The binder covers a patch of an HTH hxlR-type domain-containing protein where a proline-rich loop projects beside two strands and two helices. The patch mixes nonpolar and charged side chains, and the binder meets it with its second and third helices.

Target sequence: MNAVAGFAPNVLAAECPSRQVLKHLTSQWGVLVMLALRDGTQRFSALRRRIGGVSERMLAQTLQVLEADGLVLRVAYPVVPPHVDYALTPLGMAAAQRVAELTGWIEAHLPELLAARG

Starting binder sequence: MTPLERLVAEAAALYGGVSAEEFRRMLEKIEDSYLHFRIDNPGLSEEEAFRRYRRLMLRLYREKVRRERAAEGLPPPQ

Here is the predicted structure of the unmutated complex.
């Protein structure tokens, strides 16, 4: 496989499809959903309670785009009433680990970061 | 009573009533299920979404009760 310009993924290229995945993963709610789901399968209401400040509409939208990216799995059970859980796919777990490394770095350096801002 | 509480009451009636604790558990499940119904049907008004959801749930609950009674050797409910 040779990587010719315009055929290889490049997040710095404006039209590369990787830009959409990056946007979804690095969005305010995308980051937080990925982090919350690292702990395992959860219902929508549990995610909403854990992620402070997210509205129902924003959480639904975020889960939908992450599912479309193949990072989140929506599991519907054939019970009455229907029951839905959300989990990370294997690819989503790998991505969430990278997200956790970034957020962990922010948390570890927060006093230094706040002091730099004055 | 909220519309979802009334729906749970209707479903509970298929069992001849339920305890207050079971009513609460049914309500939690129904609230979550209805939320997903609205997410999956964003073009419906809130009133139309609820009407369709209620019709669906009562059908599913009747089928569920019927199956559970048959498994116990009981006649189907009316």
């Amino acid at each position: 496989m040779n990587a010719v310009a315009g055929f290889a993924p490049n997040v710095l290229a404006a039209e590369c499809p990787s830009r959409q995945v990056l946007k979804h993963l690095t969005s305010q709610w995308g980051v937080l959903v990925m982090l919350a789901l690292r702990d395992g399968t959860q219902r929508f209401s549990a995610l909403r309670r854990r992620i402070g400040g997210v509205s129902e509409r924003m959480l639904a939208q975020t889960l939908q785009v992450l599912e479309a990216d193949g990072l989140v799995l929506r599991v519907a059970y054939p019970v009455v009433p229907p029951h839905v859980d959300y989990a990370l796919t294997p690819l989503g777990m790998a991505a969430a680990q990278r997200v956790a490394e970034l957020t962990g770095w922010i948390e570890a350096h927060l006093p230094e970061l706040l002091a730099a801002r004055g | 009573m909220t519309p979802l509480e009334r729906l749970v009451a209707e479903a509970a009636a298929l069992y001849g009533g339920v305890s207050a604790e079971e009513f609460r558990r049914m309500l939690e499940k129904i609230e979550d299920s209805y939320l997903h119904f609205r997410i999956d049907n964003p073009g419906l008004s809130e009133e139309e979404a609820f009407r369709r959801y209620r019709r669906l749930m009562l059908r599913l609950y009747r089928e569920k009760v019927r199956r559970e009674r048959a498994a116990e050797g009981l006649p189907p409910p009316q």

All structures and binding outcomes here are computed, and none has been measured. Each trial makes one change to the binder and is compared with the template, meaning the best design so far.

Problem: What does I30Y do in the binder's second helix?

Solution: It is predicted to diminish binding. Both isoleucine and tyrosine rest against the target's loop residue P81, so the larger ring finds no new partner and may simply fit less well. I30 stays.

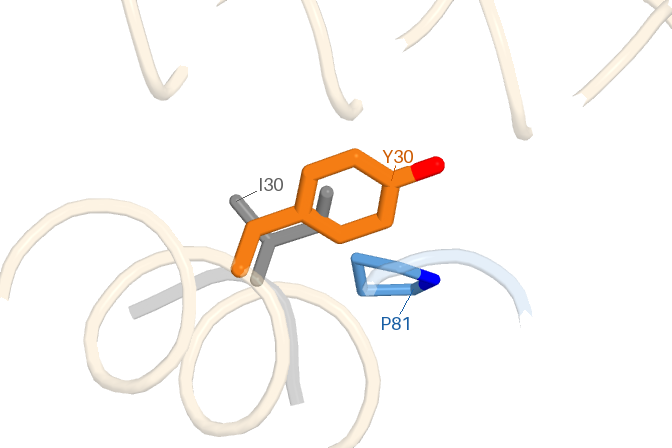
I30Y beside target P81, with the old side chain gray, the new one orange and target residues blue. The close-ups each come from a single predicted structure, whose polar contacts are dashed; the text counts only contacts that most of the models share.

Problem: How does Y61F, in the third helix, compare?

Solution: Predicted binding is about the same. Either ring lies against target V80, which suggests that the hydroxyl adds little. The template keeps Y61.

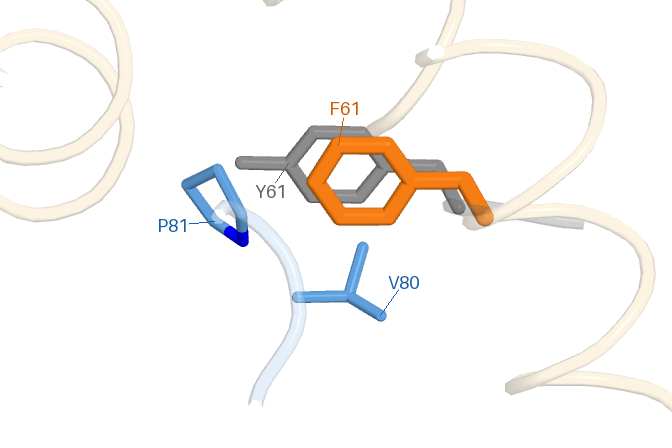
Y61F with target V80 and P81.

Problem: What follows from D32Q in the second helix?

Solution: This change is predicted to diminish binding. Aspartate only grazes target R43, S45 and V84, whereas glutamine leans on R43 and hydrogen-bonds to S45. Losing a negative charge near the arginine may outweigh those contacts. D32 stays.

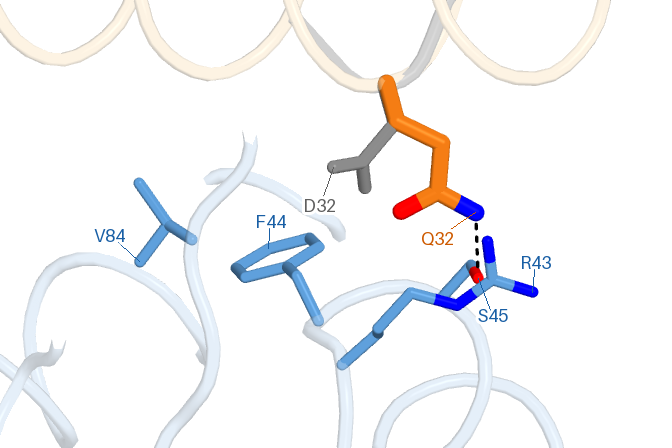
D32Q with target R43, F44, S45 and V84.

Problem: What is the effect of R38Y in the same helix?

Solution: Predicted binding diminishes. Arginine forms a salt bridge with E56 on a target helix, while tyrosine holds no lasting contact. Binder D32 gains hydrogen bonds to target S45, but these apparently cannot replace the charge pair. R38 stays.

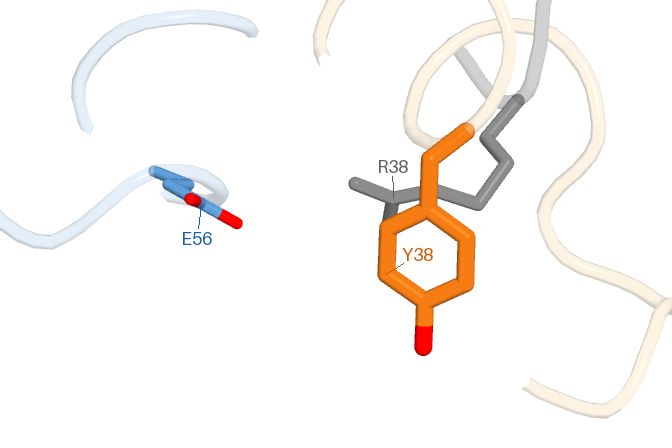
R38Y with target E56.

Problem: How does the binder fare with D32W?

Solution: The change is predicted to diminish binding greatly. Aspartate sits at the fringe of target R43, S45 and V84, and with tryptophan the binder cannot be placed reliably. Crowding is plausible, though there are no dependable contacts to confirm it. D32 stays.

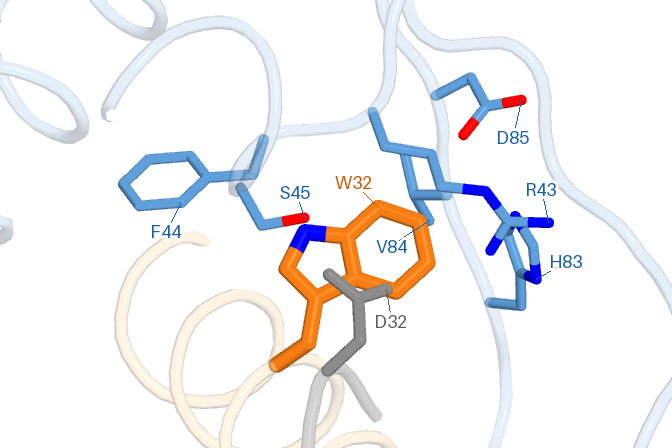
D32W with target R43, F44, S45, H83, V84 and D85.

Problem: What happens with K64E in the third helix?

Solution: It is predicted to diminish binding. Lysine lies against target V80, probably through its long hydrocarbon stem, and the shorter glutamate only brushes it. Binder D32 gains a hydrogen bond to target S45, but the template keeps K64.

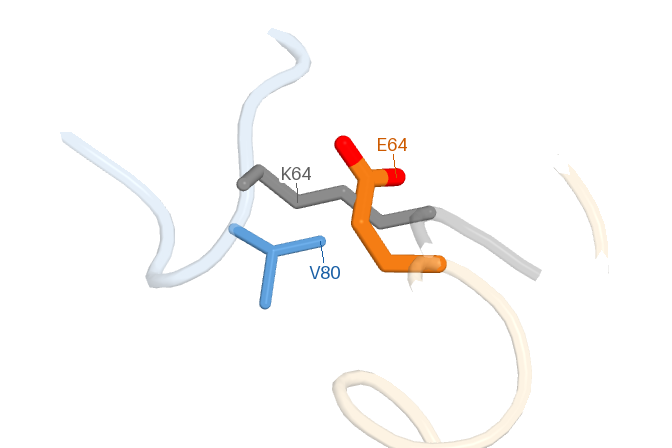
K64E with target V80.

Problem: What does K29E do in the second helix?

Solution: It is predicted to boost binding. Glutamate keeps lysine's contact with target P81 and adds a salt bridge to target R43, and binder D32 now pairs with R43 too. The reversal probably turns repulsion near this arginine into attraction. E29 joins the template.

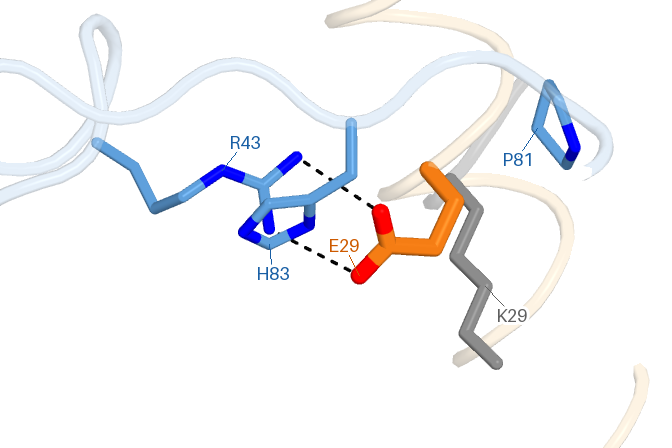
K29E with target R43, P81 and H83.

Problem: Where does M57F, in the third helix, lead?

Solution: Predicted binding diminishes sharply. Methionine touches both P81 and P82 of the target, but phenylalanine reaches only P81, and binder I30 loses its own contact there. A flexible chain seems to follow the prolines better than a rigid ring. M57 stays.

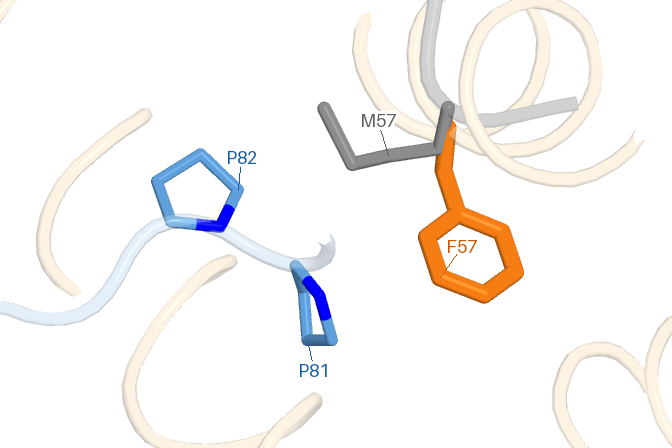
M57F with target P81 and P82.

Problem: How does K64I compare with the template?

Solution: It is predicted to diminish binding. Isoleucine touches target V80 just as lysine does, so the contacts leave the result unexplained. Lysine's reach or charge may matter, and K64 stays.

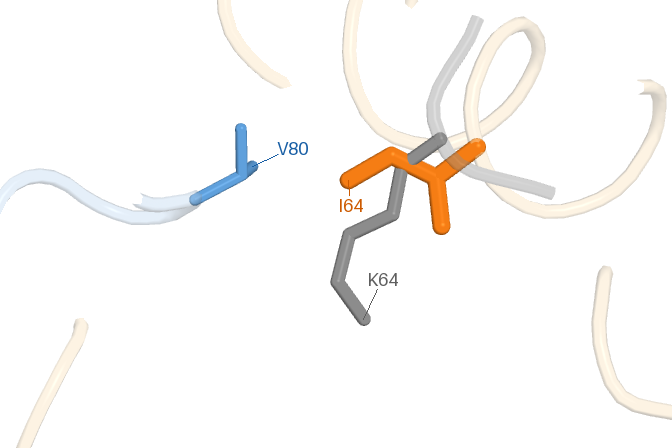
K64I with target V80.

Problem: What about K64D?

Solution: This is predicted to diminish binding. The short aspartate loses lysine's steady contact with target V80. Like glutamate and isoleucine, it lacks both the length and the positive charge of lysine, so either could be responsible. K64 stays.

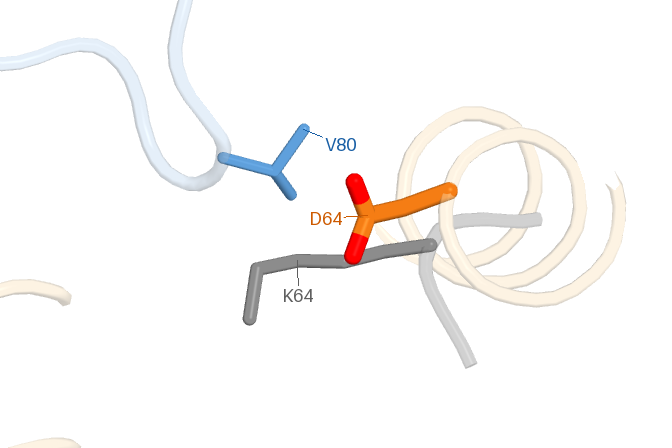
K64D with target V80.

Problem: What comes of L60I in the third helix?

Solution: Predicted binding is greatly diminished. Both isomers touch target V80, so the contacts offer no explanation. Isoleucine branches closer to the backbone, which may disturb the helix or its fit against the loop. L60 stays.

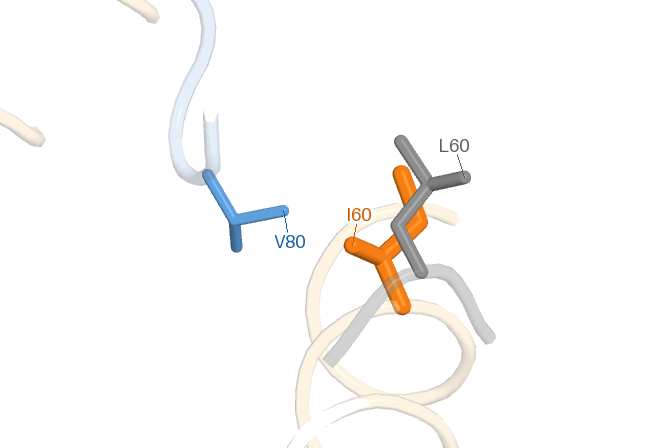
L60I with target V80.

Problem: What is the effect of D32F?

Solution: It is predicted to diminish binding sharply. The template's aspartate forms a salt bridge with target R43, whereas the phenylalanine variant has no trustworthy bound arrangement. As with tryptophan, a bulky, uncharged ring seems ill suited here. D32 stays.

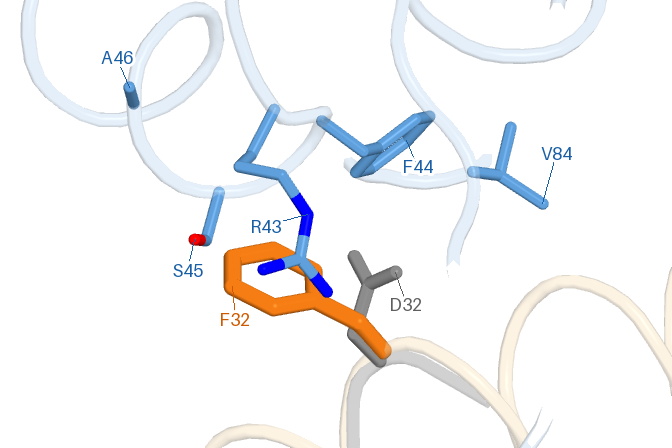
D32F laid onto the earlier design's pose, with target R43, F44, S45, A46 and V84.

Problem: How does E29Y fare?

Solution: The change is predicted to diminish binding greatly. Tyrosine touches target R43 and P81, but glutamate's salt bridge to R43 disappears, as does the one from binder D32. Together with the lysine comparison, this suggests that negative charge is what counts here. E29 stays.

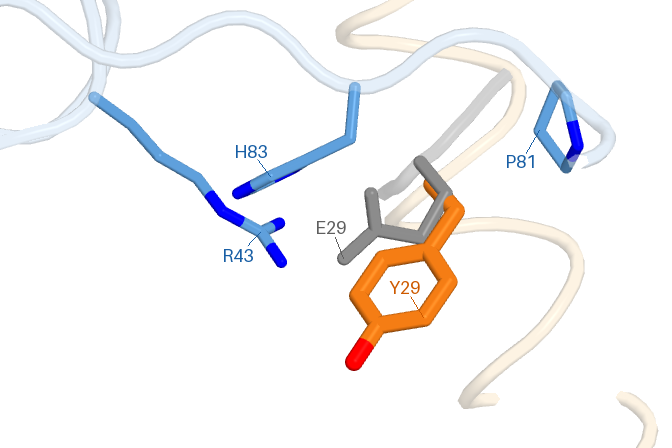
E29Y with target R43, P81 and H83.

Problem: What happens with S33V in the second helix?

Solution: Predicted binding diminishes sharply. Serine nestles against target P81, and with valine the complex becomes too uncertain to read. The space may be too tight for a branched side chain. S33 stays.

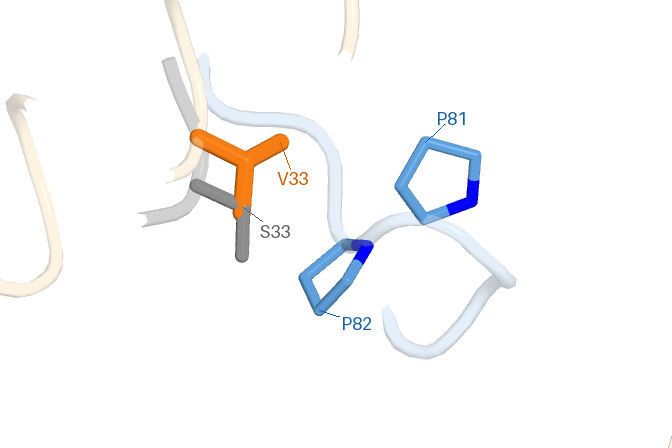
S33V with target P81 and P82.

Problem: What follows from H36D, one helical turn along?

Solution: It is predicted to boost binding. Histidine touches target F44, V84 and Y86 and hydrogen-bonds to Y86. Aspartate keeps only V84 of these, but adds a hydrogen bond to its backbone and a salt bridge to target R43.

Neighboring binder residues also gain contacts: D32 hydrogen-bonds to target S45, S33 hydrogen-bonds to the backbone of target P82, and L35 meets S45. The smaller, acidic side chain may let the helix settle more snugly. D36 joins the template.

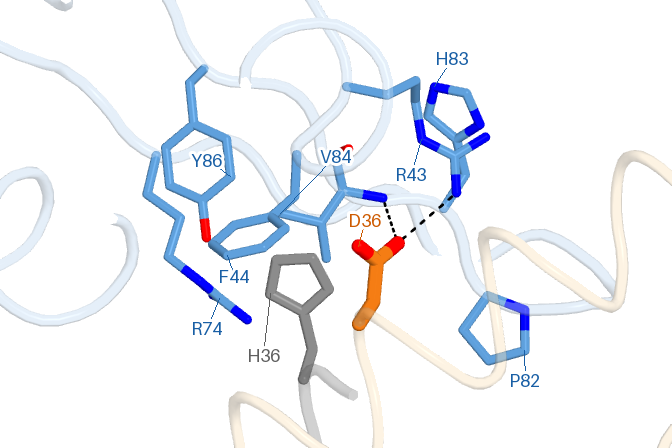
H36D with target R43, F44, R74, P82, H83, V84 and Y86.

Problem: What does D36G do?

Solution: It is predicted to diminish binding greatly. Glycine gives up aspartate's contacts with target R43 and V84, and the template's hydrogen bond from binder E29 to target H83 also goes. Smallness alone is apparently not enough, and glycine may loosen the helix too. D36 stays.

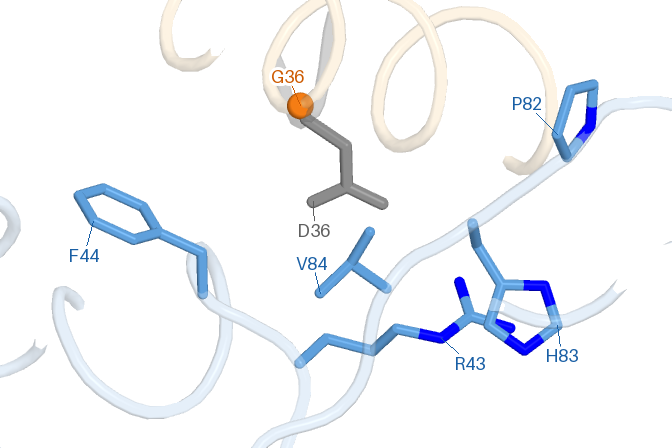
D36G with target R43, F44, P82, H83 and V84.

Problem: How does D36N compare?

Solution: Predicted binding diminishes. Asparagine still touches target V84 but loses the backbone hydrogen bond and the R43 salt bridge. Binder D32 gains contacts with target S45, while binder E29 loses its bond to target H83. Since asparagine nearly matches aspartate in shape, the charged carboxylate is probably what matters. D36 stays.

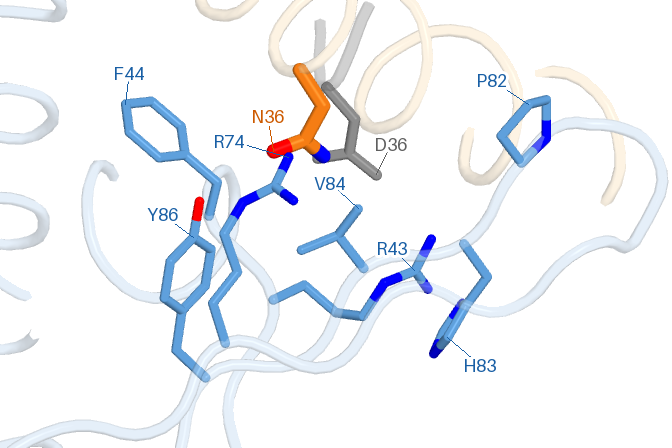
D36N with target R43, F44, R74, P82, H83, V84 and Y86.

Problem: What is the result of D32E?

Solution: Predicted binding is essentially unchanged. Aspartate, which in this template leans on target R43 and hydrogen-bonds to target S45, is matched in both roles by glutamate. Extra length seems tolerable when the charge is preserved. The template keeps D32.

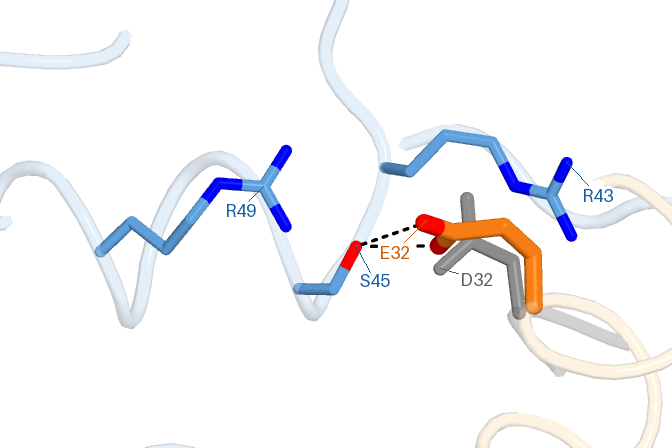
D32E with target R43, S45 and R49.

Problem: How does the binder fare with D32T?

Solution: The change is predicted to diminish binding sharply. Threonine still touches target R43 but loses the hydrogen bond to S45, and binder D36 loses its bond to the backbone of target V84. Every uncharged replacement tried here does worse, which points to a preference for an acid. D32 stays.

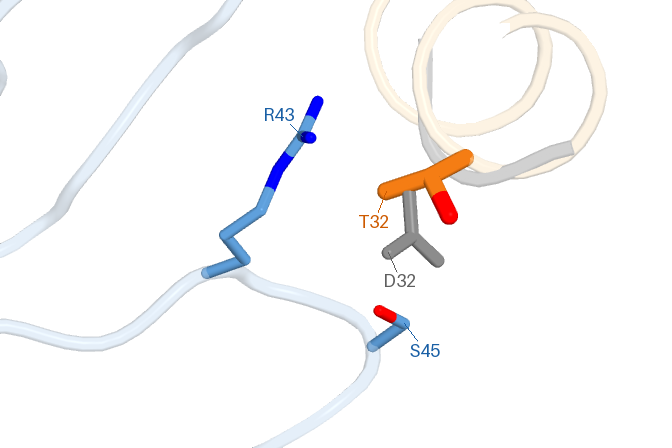
D32T with target R43 and S45.

The best design overall is the starting binder with K29E + H36D. It is predicted to bind far better than the start, and its interface is modelled with confidence.

Final binder sequence: MTPLERLVAEAAALYGGVSAEEFRRMLEEIEDSYLDFRIDNPGLSEEEAFRRYRRLMLRLYREKVRRERAAEGLPPPQ

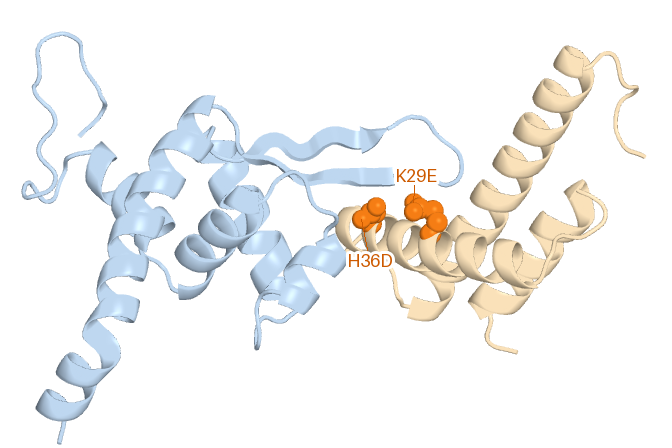
The whole final complex, with the target pale blue, the binder pale orange and the side chains that differ from the start as orange spheres.

For this target, the predictions favor acidic side chains around its R43. Binder E29 and D36 form salt bridges with that arginine and hydrogen-bond to target H83 and the V84 backbone, respectively. Between them, binder position 32 takes aspartate or glutamate and bonds to target S45. Binder R38 supplies the opposite charge for target E56. Binder D40 pairs with target R74, and L35 and I39 cover target F44, although these binder positions are untested.

Around the target's V80, P81 and P82, the predictions favor closely fitted shapes: binder I30, a small S33, a flexible M57, L60, tyrosine or phenylalanine at 61, and a long K64. They argue against aromatic rings at binder positions 29, 30, 32, 38 and 57, branching next to the backbone at 32, 33 and 60, acids or isoleucine at 64, and removing any of the negative charges that face target R43.